Editing a nanobody against L-dopachrome isomerase

The target is L-dopachrome isomerase from Hexapoda: MPHFRIETNLPRTKVPQDFVSKAIPVLAKALGKPEQYCVVSVVPDLLMSFGGSTEPCAIANLMSIGSLGVEQNKKHAKVLFELVEKELGVPSDRMYITFQDEPTGNVGFKGTTFHAIFG

The starting nanobody, numbered sequentially like the target: QVQLQESGGGLVQPGGSLRLSCAASGRTSLGDGMGWFRQAPGKGREFVASIFAFDDITDYTDSVKGRFTISRDNAKNTMYLQMNNLKPEDTATYYCARGVLFSWNDDEENYQHWGQGTQVTVSS

Folding the sequences together gives this model.
Amino acid sequence: MPHFRIETNLPRTKVPQDFVSKAIPVLAKALGKPEQYCVVSVVPDLLMSFGGSTEPCAIANLMSIGSLGVEQNKKHAKVLFELVEKELGVPSDRMYITFQDEPTGNVGFKGTTFHAIFG
Amino acid sequence: QVQLQESGGGLVQPGGSLRLSCAASGRTSLGDGMGWFRQAPGKGREFVASIFAFDDITDYTDSVKGRFTISRDNAKNTMYLQMNNLKPEDTATYYCARGVLFSWNDDEENYQHWGQGTQVTVSS
Repeated sequence: MPHFRIETNLPRTKVPQDFVSKAIPVLAKALGKPEQYCVVSVVPDLLMSFGGSTEPCAIANLMSIGSLGVEQNKKHAKVLFELVEKELGVPSDRMYITFQDEPTGNVGFKGTTFHAIFG
Repeated sequence: QVQLQESGGGLVQPGGSLRLSCAASGRTSLGDGMGWFRQAPGKGREFVASIFAFDDITDYTDSVKGRFTISRDNAKNTMYLQMNNLKPEDTATYYCARGVLFSWNDDEENYQHWGQGTQVTVSS
């Protein structure tokens, strides 16, 4: 159920083929969720400007059912900004991460919602 | 609120076995993570094993792999830790823990509810 989505103006050739698989254990550890329920995606080749500059930049969203909050997000931000800068080369001052806490009723899985599955 | 109560601790010889139980009362969900942690005298609390209530995804600290088995009985709202081939270094207070909203792993900060602990002593 956690999803880390990154949109960037980096060309596809600058996104390592193994980035999404390497990011899964990092995301799972940070949120305390099973790896099997984590999704990481990257959308490259976008028209994007950050502060009027088209140098490498990104906008990302972390959706999760729980494990988000003011103090938890500070810890998540530290981990995720470091991961993206190290693996994709996008500086931490040229990216935003939005945090989206969803109730179980707002996330679908197996043809239903997590609310229906877990009650 | 959920309340957790451990049982099954005791004194056992090296090589022996014990089975710990953690009964939950109050509101629980199949989306909860469940875990066992332990604390030896003079040490910090450390992860032992975890299980995800819905689909039996498990994890173990390396020192217990092959000797300990975590399991659950959702109908009885109870989690278990079967401890085989016990060693003196397994001596500790064992705590059960429960994490809400899919919170599950080896980090104790992801667990919001804790039992009071049960003592396991392995001594010749």

However plausible they look, all structures and outcomes here are computed, not measured.

1. Problem: Do the binder edits F to T at position 52 and F to H at position 54 push predicted affinity up or down? Solution: Far down from the starting design, which remains the baseline. F52 rests against target P34 and Y37, and F54 against target I117 and F118. The mutant cannot be placed reliably, perhaps because smaller, polar side chains cover these greasy surfaces poorly.

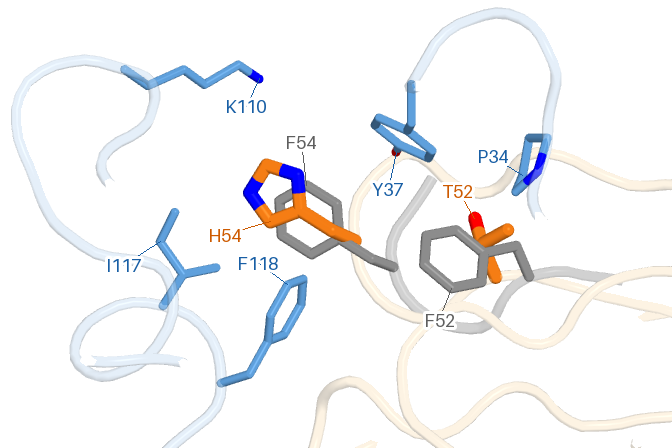
F to T at position 52 and F to H at position 54 (old gray, new orange), with target P34, Y37, I117 and F118 (blue). The close-ups each come from a single predicted structure, whose polar contacts are dashed; some don't hold up in repeat predictions, and the text doesn't count them.

2. Problem: How does a mutant with D to E at position 55 and S to A at position 103 fare against the baseline? Solution: About equally in the prediction, so neither edit is kept. E55 preserves the hydrogen bond to target Y37, though not the packing, and residue 103 only grazes the target either way.

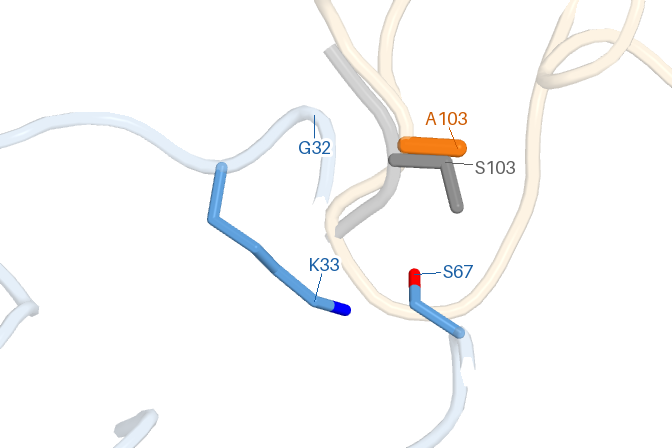
S to A at position 103, with target G32, K33 and S67.

3. Problem: With F to W at position 54 and D to G at position 55, does binding match, exceed or fall short of the baseline's? Solution: It is predicted to fall short. No dependable pose emerges. Glycine cannot supply D55's side-chain hydrogen bond to target Y37, and tryptophan may crowd target I117 and F118.

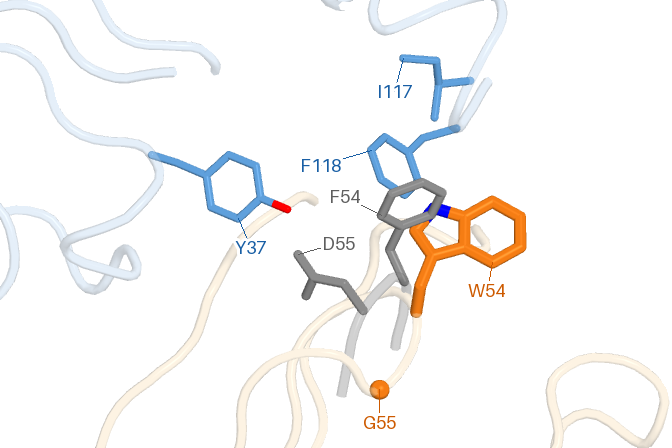
F to W at position 54 and D to G at position 55, with target Y37, I117 and F118.

4. Problem: How do G to I at position 31 and E to D at position 109 alter recognition? Solution: Modelled recognition worsens, and the pose is uncertain. Isoleucine may not fit where G31 skims target F118, and the shorter acid may strain the salt bridge to target K75.

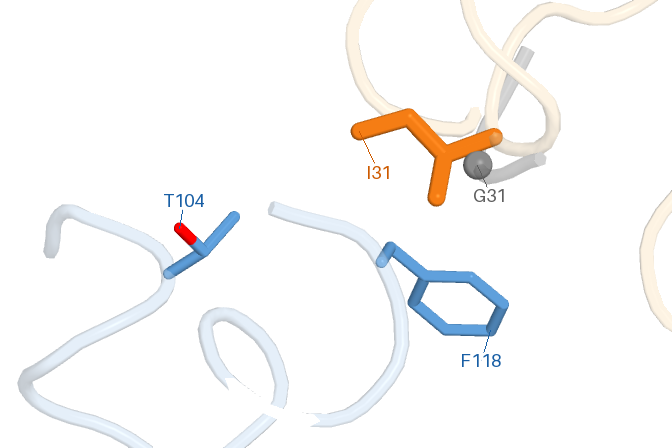
G to I at position 31, with target T104 and F118.

5. Problem: What do F to Y at position 54 and S to T at position 103 do to binding? Solution: They enhance predicted binding, and this mutant becomes the baseline. Y54 keeps the ring against target I117 and F118 and adds a hydrogen bond to target K110, while T103 stays marginal. Binder L30 gains a backbone hydrogen bond with target F118. Either edit could be responsible.

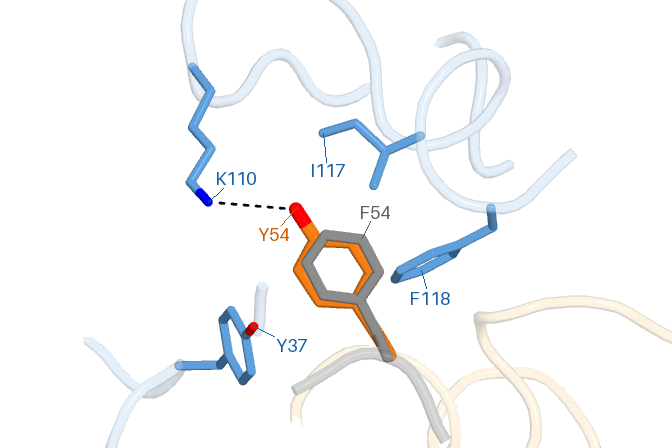
F to Y at position 54, with target K110, I117 and F118.

6. Problem: What would you expect from S to A at position 29 and T to H at position 103? Solution: Expect weaker binding. H103 gains a hydrogen bond to target S67, but A29 loses one to the backbone of target F118, as does binder L30. The losses may outweigh the gain.

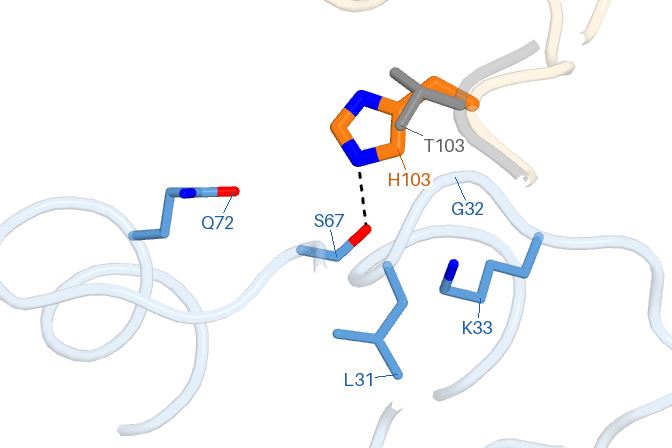
T to H at position 103, with target G32 and S67.

7. Problem: Which way do I to W at position 57 and L to Q at position 101 move affinity? Solution: Down, by prediction. W57 still meets target P34 and Q36 but leaves target Y37. Q101 gives up leucine's backbone hydrogen bond to target K33 and its packing against target I65 and G66.

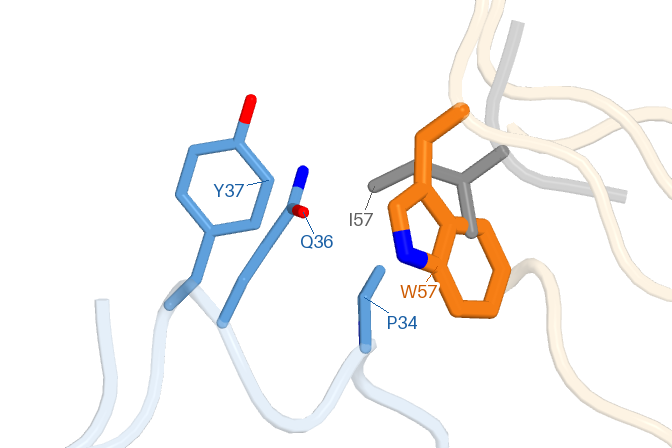
I to W at position 57, with target P34, Q36 and Y37.

8. Problem: How does the binder fare with G to I at position 31 and L to D at position 101? Solution: Far worse in the prediction, with no trustworthy pose. The edits add bulk near target F118 and charge near target I65. Both mutants carrying I31 lose ground, which casts suspicion on it without isolating it.

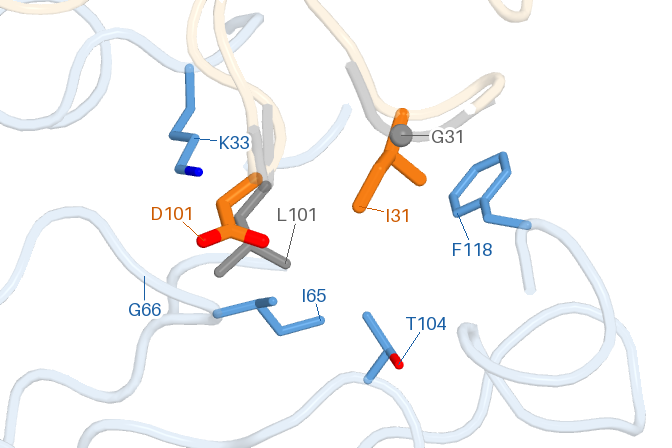
G to I at position 31 and L to D at position 101, with target K33, I65 and F118.

9. Problem: Does a mutant with D to Y at position 55 and L to R at position 101 retain the baseline's binding? Solution: It is predicted to fall far short, and its placement is unresolved. Tyrosine may disrupt D55's hydrogen bond to target Y37, and arginine may be repelled by target K33.

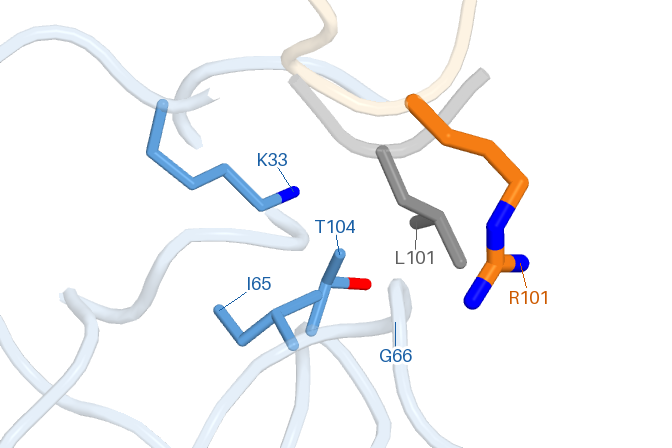
L to R at position 101, with target K33, I65 and G66.

10. Problem: How does recognition respond to Y to S at position 54 and D to S at position 106? Solution: Predicted recognition worsens sharply, leaving no reliable pose. D106 only brushes target K29 in this baseline, so the likelier cause is losing Y54, which engages target K110, I117 and F118.

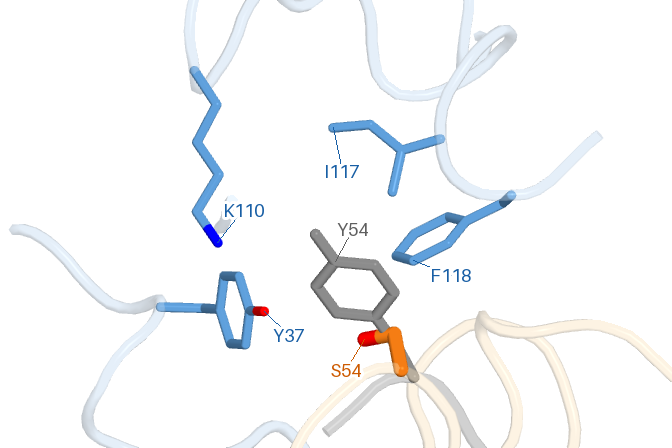
Y to S at position 54, with target K110, I117 and F118.

11. Problem: What happens to binding with S to I at position 29 and F to Y at position 102? Solution: Computed binding is impaired. F102 nestles among target M1, K33, Y37, F114 and F118, whereas Y102 hardly reaches the target, possibly because its hydroxyl is costly to bury. Binder residues 29 and 30 also lose their hold on target F118.

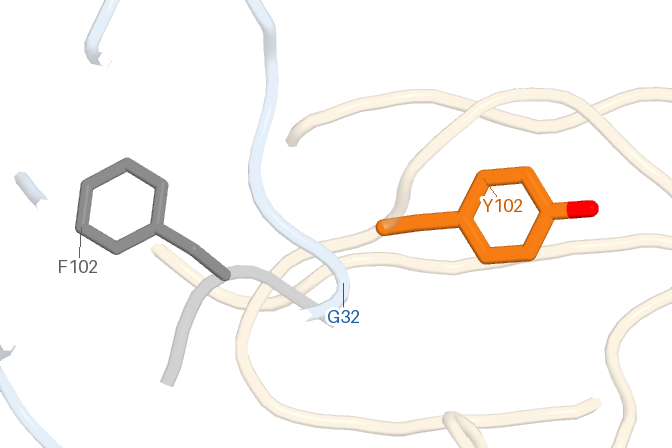
F to Y at position 102, with target G32 and the old binder superimposed on the new pose.

12. Problem: What should follow from A to L at position 53 and W to F at position 104? Solution: Expect much stronger binding, making this the new baseline. F104 keeps the packing against target K33 and P34 and adds a backbone hydrogen bond with target G32, so the smaller ring may seat the loop better. L53, like A53, makes no lasting contact but could act indirectly. The gain comes despite Y54 losing its bond to target K110.

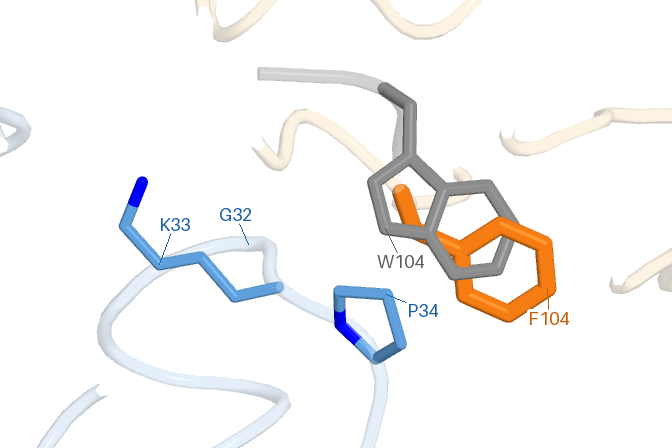
W to F at position 104, with target G32, K33 and P34.

13. Problem: Do L to D at position 101 and N to F at position 110 raise or lower affinity? Solution: They raise predicted affinity, and both join the baseline. F110 lies against target L31 and G32, where asparagine scarcely reaches. D101 keeps the backbone hydrogen bond to target K33, whose charge may suit it, and contacts target I65 and G66. Aspartate is thus acceptable here, despite mutant 8.

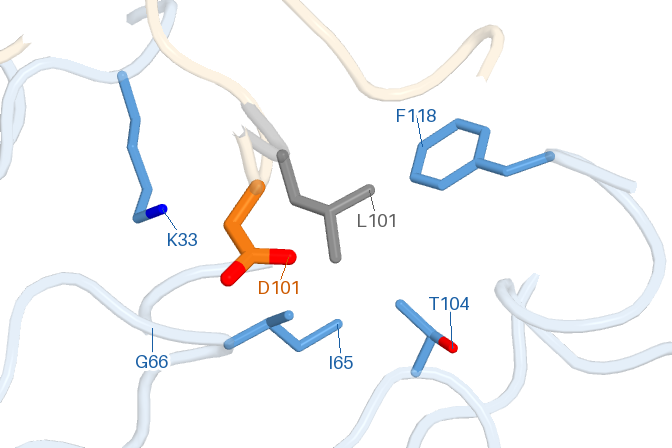
L to D at position 101, with target K33, I65 and G66.

14. Problem: How does a mutant with I to N at position 57 and F to I at position 102 compare with the baseline? Solution: It is predicted to fare far worse. N57 trades packing against target P34 and Q36 for a hydrogen bond to the latter. I102 loses target K33, Y37 and F114, suggesting that it fills the pocket less well than a ring.

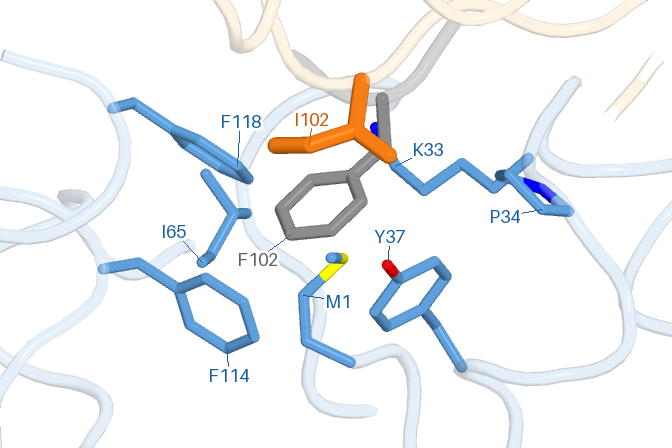
F to I at position 102, with target M1, Y37, I65, F114 and F118.

15. Problem: With D to P at position 101 and F to W at position 104, does binding exceed, match or trail the baseline's? Solution: Modelled binding trails far behind. P101 loses contact with target G66, and W104 loses both packing and a backbone hydrogen bond with target K33. This agrees with mutant 12, although rigid proline may also contribute.

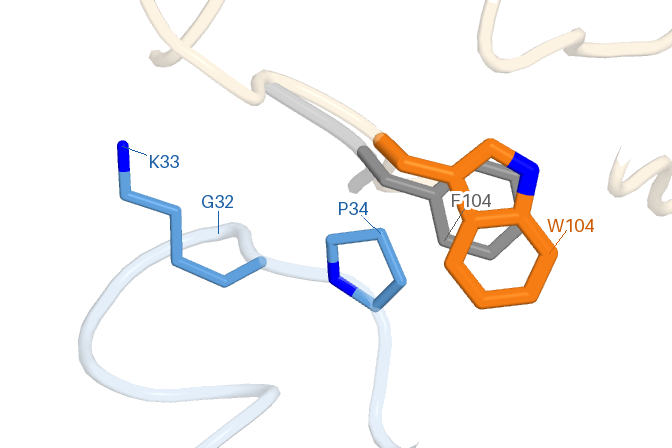
F to W at position 104, with target G32, K33 and P34.

16. Problem: How do I to K at position 57 and T to V at position 103 change recognition? Solution: Computed recognition worsens. Residue 103 stays peripheral, while K57 largely withdraws from target P34 and Q36. A flexible, charged side chain probably suits that patch less well than isoleucine.

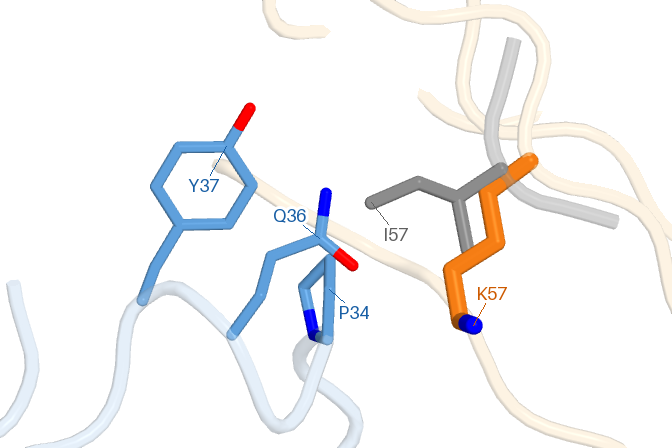
I to K at position 57, with target P34, Q36 and Y37.

17. Problem: What effect do F to Y at position 102 and F to S at position 104 have? Solution: They greatly impair predicted binding. Y102 keeps only target K33 from its pocket, and S104 loses the packing and backbone bonds along target G32 to P34. Two anchors appear to go at once.

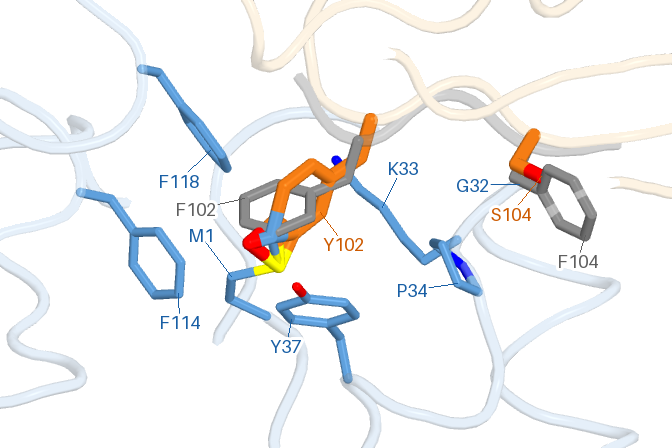
F to Y at position 102 and F to S at position 104, with target G32, K33, P34 and F114.

The best design is mutant 13, predicted to bind far better than the start, with a confidently modelled interface: QVQLQESGGGLVQPGGSLRLSCAASGRTSLGDGMGWFRQAPGKGREFVASIFLYDDITDYTDSVKGRFTISRDNAKNTMYLQMNNLKPEDTATYYCARGVDFTFNDDEEFYQHWGQGTQVTVSS

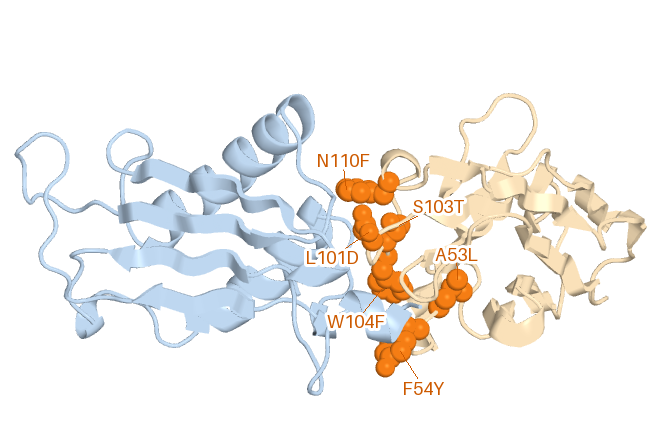
The final complex, with the target pale blue, the binder pale orange and side chains that differ from the start as orange spheres.

The predictions favor a binder that combines nonpolar rings with backbone hydrogen bonds, though paired edits leave individual preferences inferred. In CDR3, they favor F102 in the pocket lined by target M1, Y37, I65, F114 and F118, F104 along target G32 to P34, and F110 over target L31. Binder position 101 accepts leucine or aspartate, while D106 and E109 form salt bridges with target K29 and K75.

In CDR2, they favor F52 and I57 around target P34, phenylalanine or tyrosine at position 54 against target I117 and F118, and an acid at position 55 for target Y37. In CDR1, L30 holds target F118. They disfavor tyrosine or isoleucine at binder position 102, tryptophan or serine at 104, polar replacements at 52 and 57, and probably added bulk at 31.